The target was an acyl-CoA thioesterase from Sporolactobacillaceae, possibly a single domain of the full protein. Its site comprised an exposed strand edge, a neighbouring helix and the surrounding loops.

Target sequence: MSSLTTVQVRFSETDAIGHVNNVSYFIYLEQARVDFIKSLQADREHPDLFLAVVSMTCDFIRQAFFDQVLIIETTVTDIGGKSFTLKHTMKEKQTDDTIAVGQSVVVLLDREKNKAVPLNAGWKEKLRCHQE

The starting design was a 69-residue minibinder: HPPPFPPFRMSIRVRAFGPGSRRELLRAALEEMERQFRRARRAGGEESAPFIRYLRREMDAARRALAAA

Predicted structure:
């Protein structure tokens, strides 16, 4: 089961001729990551544990323009001991053209100890449900 | 027709969670573009000029976004 995020490109996210600035792509990927994390129902976990992104990539394939609608599909591509990797596939809704492909590496962090902690079996089970 | 979007990858390292993560993302993206800009300038040549111009515009946009964040 994949997570879907819908973004309508606003003028403020573009340059003067309507092209989406590449930094805006990272903001869209942030929204997709947030949507995915919400779908995991992780809020019932220990209050000192939270998910943090530690690295991202973005392959810029096509330009996006003002007034387009982008659909971002988020899937799990890797499950490690303390981390997991998300793949974000961003497409233009009307044409189905691939706009960008991103990755997010996410860790489970203990806020009090400021360090990554192992993903337990419950976490891994939830992540496998969204795995490619 | 607008100029072709140059295919390229950005890789950033962040610690982005909670309030302030947007500023960290923007700063990391700007730093990565600055690194790629310097690399393209050192390589030189006519084939690098369109990418160098593209990165200049995008770095300016990132700086504006940081100032507004």
């Amino acid at each position: 089961m994949s997570s879907l995020t819908t973004v309508q490109v606003r003028f403020s996210e573009t340059d003067a001729i309507g092209h989406v600035n590449n930094v805006s792509y990272f903001i869209y990927l942030e929204q997709a990551r947030v949507d995915f994390i919400k779908s995991l129902q992780a809020d019932r976990e220990h209050p000192d544990l939270f998910l943090a992104v530690v690295s991202m990539t973005c392959d810029f394939i096509r330009q996006a323009f003002f007034d387009q609608v982008l659909i971002i599909e988020t899937t799990v591509t890797d499950i490690g001991g303390k981390s997991f990797t998300l793949k974000h596939t961003m497409k233009e809704k009307q044409t189905d053209d691939t706009i960008a492909v991103g990755q997010s590496v996410v860790v489970l962090l203990d806020r009090e100890k400021n360090k990554a902690v192992p993903l337990n079996a419950g976490w891994k089970e939830k992540l496998r449900c969204h795995q490619e | 027709h607008p100029p072709p979007f140059p295919p390229f990858r950005m890789s950033i390292r962040v610690r982005a969670f909670g309030p302030g993560s947007r500023r960290e993302l923007l700063r990391a993206a700007l730093e990565e573009m600055e690194r790629q800009f310097r690399r393209a300038r050192r390589a030189g040549g006519e084939e690098s000029a369109p990418f160098i111009r593209y990165l200049r515009r995008e770095m300016d946009a990132a700086r504006r976004a940081l100032a507004a964040a």

The binder's strand paired with the target's V54 to F60, its first helix lay against the target's V23, F26, I27 and E30, and its second helix reached the target's N21 and N22. All structures and binding effects described here were computed, not measured.

## Trial 1: F8→Y/A61→F

In silico, the F8→Y/A61→F variant's affinity was on par with that of the starting design. The binder's Y8 kept the packing and backbone hydrogen bond that F8 had made with the target's F60. At binder position 61, phenylalanine added the target's E13 and V23 to alanine's contact with N21, for no net benefit. The starting design remained the current lead.

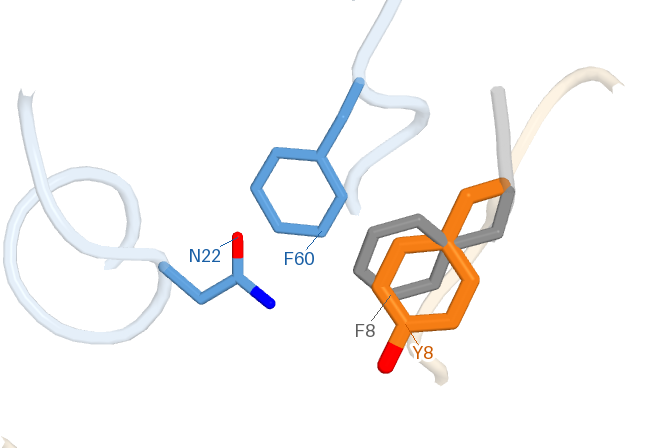
F8→Y beside the target's N22 and F60, with the old side chain gray, the new one orange and target residues blue. Here and below, any dashes link polar atoms that lie close in one sampled model; the text counts only contacts that most of the models share.

## Trial 2: F17→L

The predicted verdict on F17→L was an equivalent binder. The binder's loop residue gave up packing on the target's F50 and instead met V53, through both packing and a backbone hydrogen bond. One hydrophobic contact seemed to replace another, and F17 stayed.

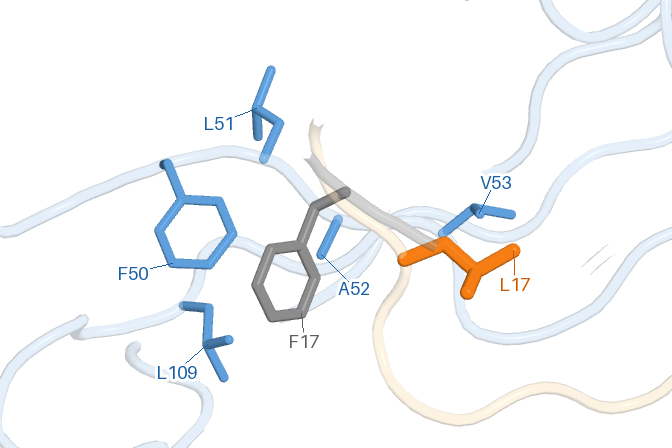
F17→L with the target's F50, L51, A52, V53 and L109.

## Trial 3: P2→E/I12→T/L26→D

With P2→E/I12→T/L26→D, the binder was predicted to hold the target far more loosely. No reliable pose emerged. The binder's P2 had rested on the target's F65, I12 on F26 and M56, and L26 on V23. Each mutation put a polar or charged group against a nonpolar surface, a plausible cost, though their shares could not be separated. All were dropped.

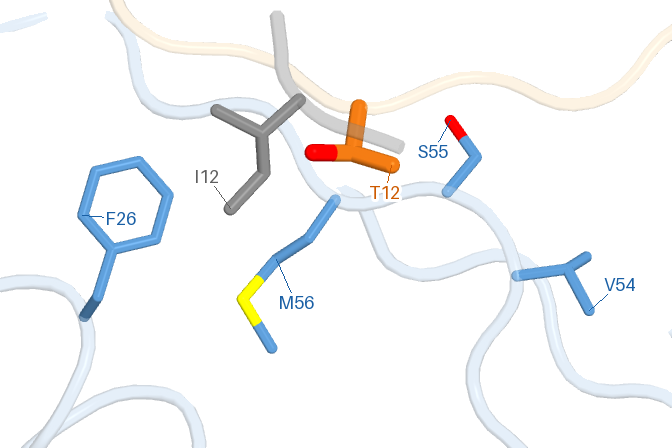
I12→T with the target's F26, V54, S55 and M56.

## Trial 4: L25→E

The L25→E variant showed much poorer predicted binding, and it could not be placed on the target with confidence. In the binder's first helix, L25 had packed against the target's E30. A glutamate there would probably repel E30 while also removing hydrophobic bulk beside the interface. Leucine was retained.

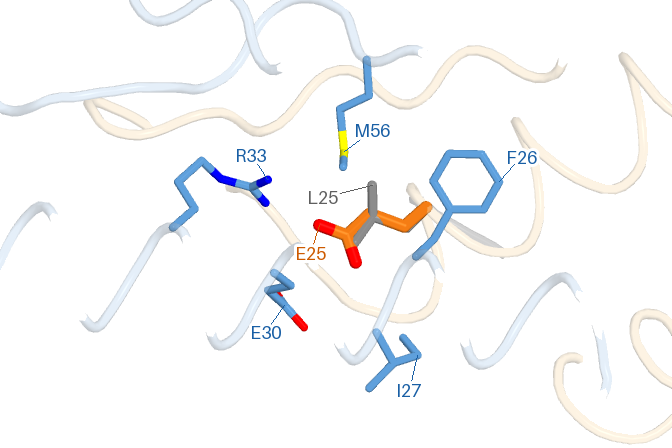
L25→E laid onto the earlier design's pose, with the target's F26, I27, E30, R33 and M56.

## Trial 5: R9→N/F17→W/Y54→L

The takeaway for R9→N/F17→W/Y54→L was that computed binding deteriorated sharply. The binder's R9 had formed a salt bridge with the target's D59, F17 had packed on F50, and Y54 had grazed N22. Asparagine could not supply that charge pairing, and tryptophan may have been too bulky, but the variant's pose was too uncertain to tell. None was kept.

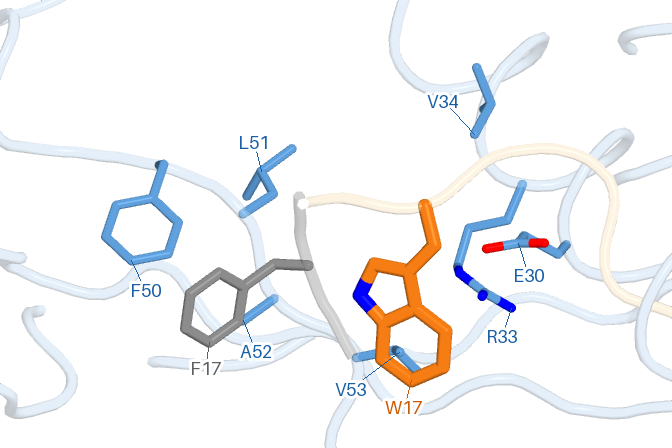
F17→W laid onto the earlier design's pose, with the target's E30, R33, V34, F50, L51, A52 and V53.

## Trial 6: V14→L

The modelled affinity of V14→L improved over the current lead. This binder strand residue kept its backbone hydrogen bond with the target's V54, and its packing extended from V53 to V54 as well. The longer side chain probably covered these valines better. The binder's F17 also gained contact with the target's N114, and L25 with F26. This variant became the current lead.

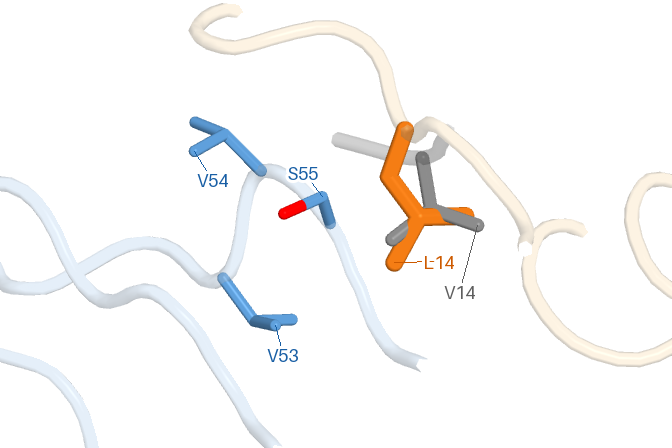
V14→L with the target's V53, V54 and S55.

## Trial 7: E58→R

For E58→R, the prediction was a severely impaired binder. In the binder's second helix, E58 had packed on the target's N22 and hydrogen-bonded to its backbone. Arginine formed a salt bridge with the target's D15 and hydrogen bonds to N22 and the V20 backbone, while the binder's A61 lost contact with N21, and F5 with F60.

The new bonds evidently did not compensate. A likely reason was that glutamate could accept a hydrogen bond from the backbone of the target's N22, which arginine's side chain could not. E58 stayed.

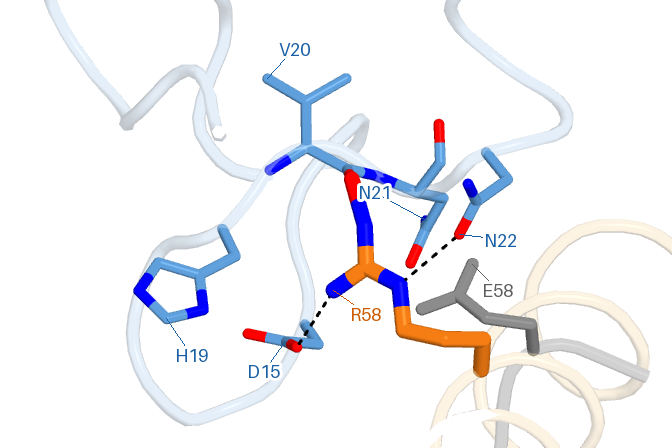
E58→R with the target's D15, H19, V20, N21 and N22.

## Trial 8: R13→K

The R13→K variant was expected to bind much like the current lead. Both side chains at this binder strand position only brushed the target's V54 and S55, so exchanging one positive residue for another altered little. It was not adopted.

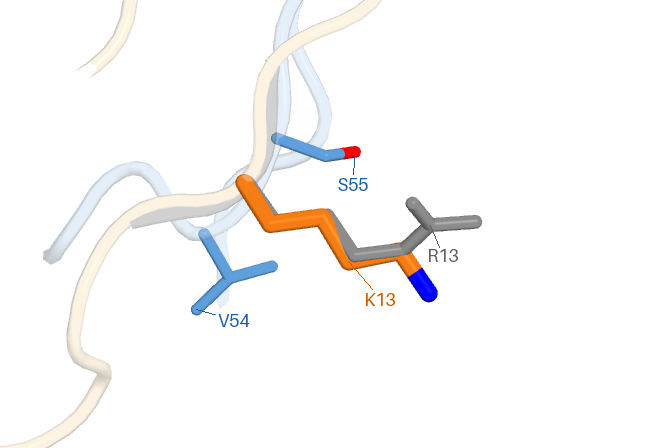
R13→K with the target's V54 and S55.

## Trial 9: R13→L/R22→Y

The R13→L/R22→Y variant showed far poorer binding in the model. The binder's L13 stayed as peripheral as R13 had been. In its first helix, Y22 preserved the packing on the target's I27 but lost arginine's salt bridge with E30, and the binder's A61 also slipped off the target's N21. The missing salt bridge was the likelier cause, although neither mutation was tested alone. Both were discarded.

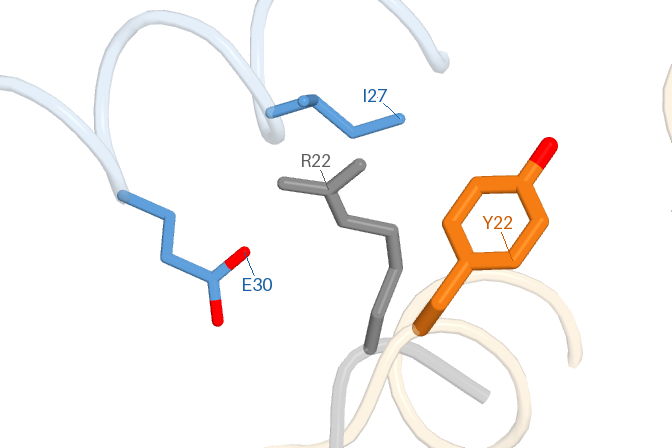
R22→Y with the target's I27 and E30.

## Trial 10: A62→T

With A62→T, predicted binding held steady. Threonine in the binder's second helix packed on the target's V23, which alanine had hardly reached. Other contacts came and went: the binder's P7 met the target's I61, while F5 left F60 and Q63. These shifts may have cancelled out, and the current lead stood.

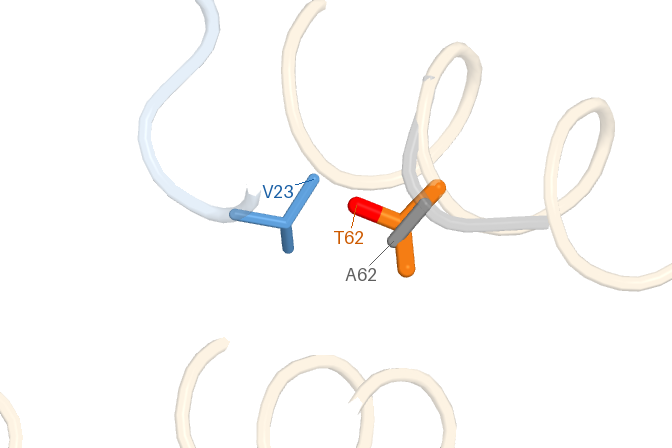
A62→T with the target's V23.

## Trial 11: S11→T/A16→M/A29→I

In silico, S11→T/A16→M/A29→I improved affinity over the current lead. The binder's T11, like serine, only skimmed the target's strand. M16 in the binder's loop packed on the target's V54 and L109, which alanine had merely grazed, and I29 in the first helix added V23 to the existing contact with F26.

Larger nonpolar side chains plausibly filled space left by the alanines, though no mutation could be credited individually. The binder's L25 lost its packing on the target's F26 and E30. All three mutations were carried forward.

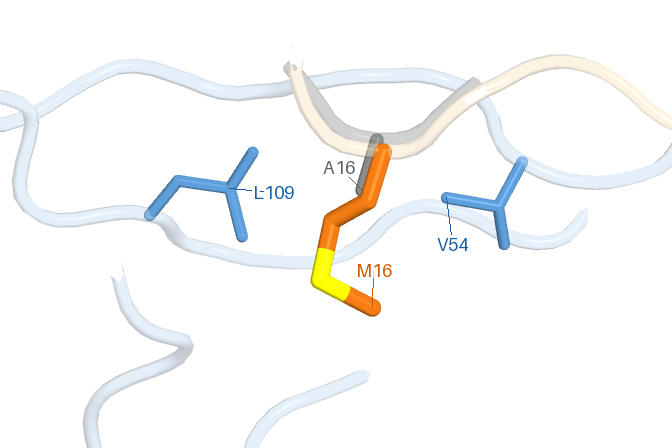
A16→M with the target's V54 and L109.

## Trial 12: M10→V/M16→Y

The computed verdict on M10→V/M16→Y was a badly impaired binder. The binder's V10 still touched the target's F26 and F60 and hydrogen-bonded to the C58 backbone, though it may have filled that space less well. Y16 kept the target's L109 but traded V54 for N114, and the binder's adjacent F17 lost L109 and K115. The rigid ring may have displaced the loop, but either mutation could have been responsible. Both methionines stayed.

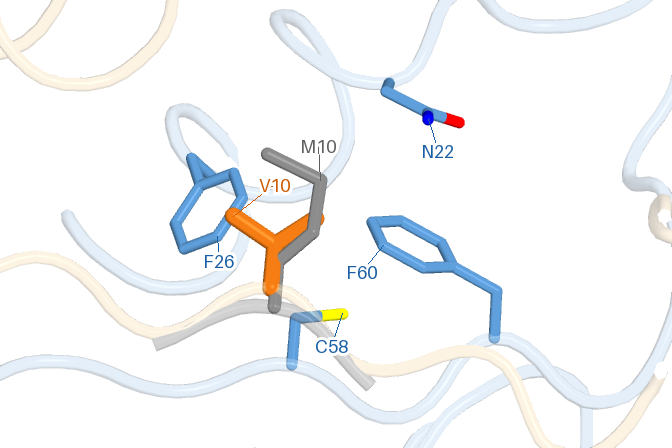
M10→V with the target's N22, F26, C58 and F60.

## Trial 13: P2→I/F8→L

The P2→I/F8→L variant was predicted to bind more loosely. The binder's P2 had by then only skirted the target's Q63, and isoleucine made no lasting contact. The binder's L8 retained the backbone hydrogen bond with the target's F60 but lost the packing against it. Since tyrosine had preserved that packing, an aromatic ring seemed useful here, though losing the proline may also have mattered. Neither mutation was kept.

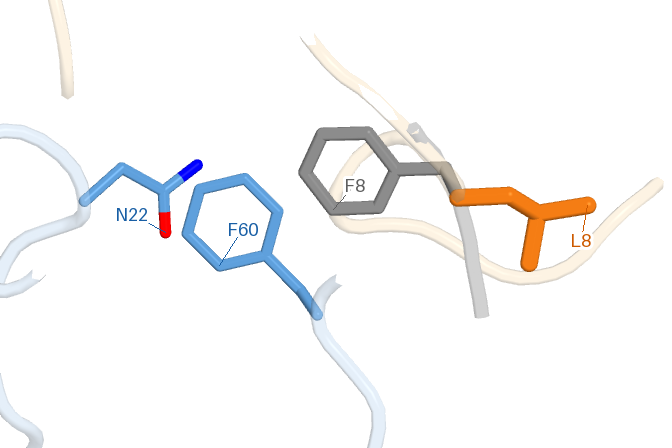
F8→L with the target's N22 and F60.

## Trial 14: A61→V

The A61→V variant showed better predicted binding. Valine in the binder's second helix packed on the target's N21, where alanine's contact had become marginal. The binder's P3 also gained the target's Q63, and M10 gained N22. A modest increase in bulk appeared sufficient, since the larger phenylalanine had brought no gain when paired with F8→Y in an earlier background. V61 joined the current lead.

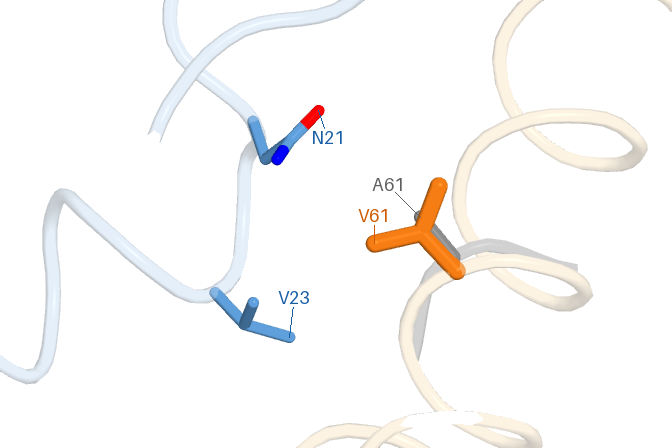
A61→V with the target's N21 and V23.

## Trial 15: P3→Y/R15→P

The takeaway for P3→Y/R15→P was that modelled binding improved. The binder's P3 had packed only on the target's Q63, whereas tyrosine lay across F60, I61, R62 and Q63. The binder's H1 also gained a backbone hydrogen bond with the target's Q63. Binder position 15 made no stable contact before or after. The broad aromatic contact was the more visible explanation, but proline may have helped by stiffening its loop. Both were carried forward.

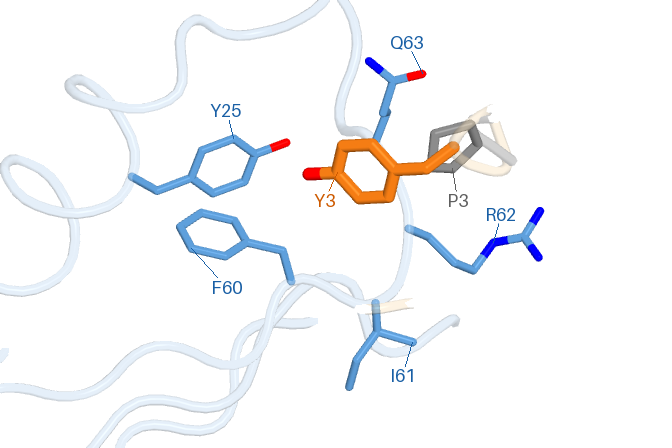
P3→Y with the target's Y25, F60, I61, R62 and Q63.

## Trial 16: P4→R

The computed affinity of P4→R was on par with the current lead. Neither residue at this binder loop position engaged the target consistently, and the loss of contact between the binder's M10 and the target's N22 had no evident cost. P4 stayed.

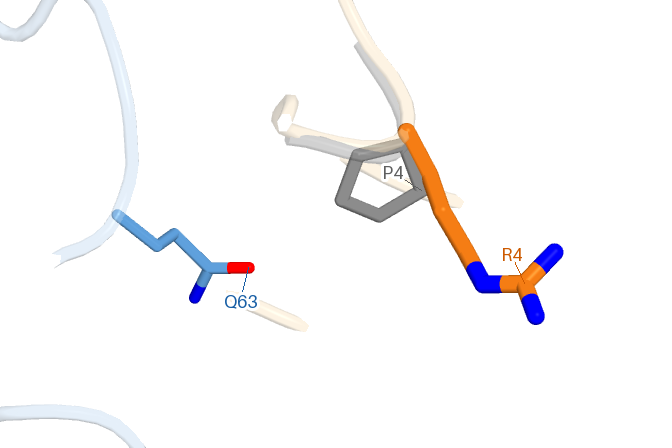
P4→R with the target's Q63.

## The final design

The best design came from trial 15 and carried P3→Y/S11→T/V14→L/R15→P/A16→M/A29→I/A61→V. It was predicted to bind far better than the starting design, with a confidently modelled interface.

Final sequence: HPYPFPPFRMTIRLPMFGPGSRRELLRAILEEMERQFRRARRAGGEESAPFIRYLRREMDVARRALAAA

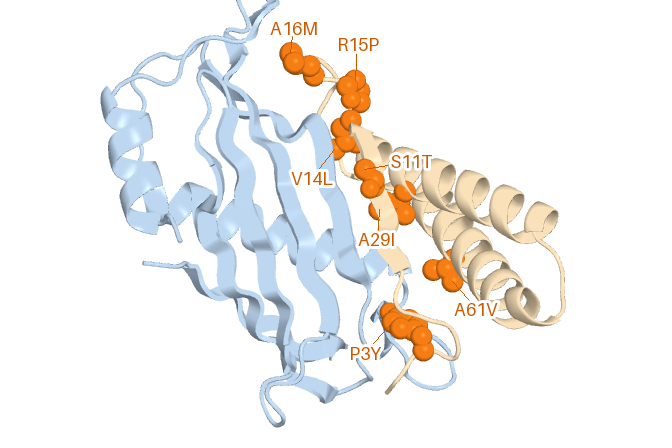
The final complex, with the target pale blue, the binder pale orange and side chains that differ from the start as orange spheres.

## What the target wants

The predictions favored a binder strand whose backbone, at positions 8, 10, 12 and 14, paired with the target's F60, C58, M56 and V54. Its side chains were best left nonpolar: an aromatic at 8, methionine at 10, isoleucine at 12 and leucine at 14. Around this strand, the best design placed the binder's Y3 over the target's F60 to Q63, M16 and F17 on L109, L26 and I29 on V23, and V61 on N21.

The favored polar anchors were the binder's R9 against the target's D59, R22 against E30, and E58 at the N22 backbone. Binder positions 4, 13 and 62 tolerated the single substitutions tried. The clearest things to avoid were glutamate at binder position 25, beside the target's E30, and arginine at binder position 58. Combined mutations also argued, less directly, against removing either salt bridge, putting polar residues on the hydrophobic face, or pairing valine at binder position 10 with tyrosine at 16.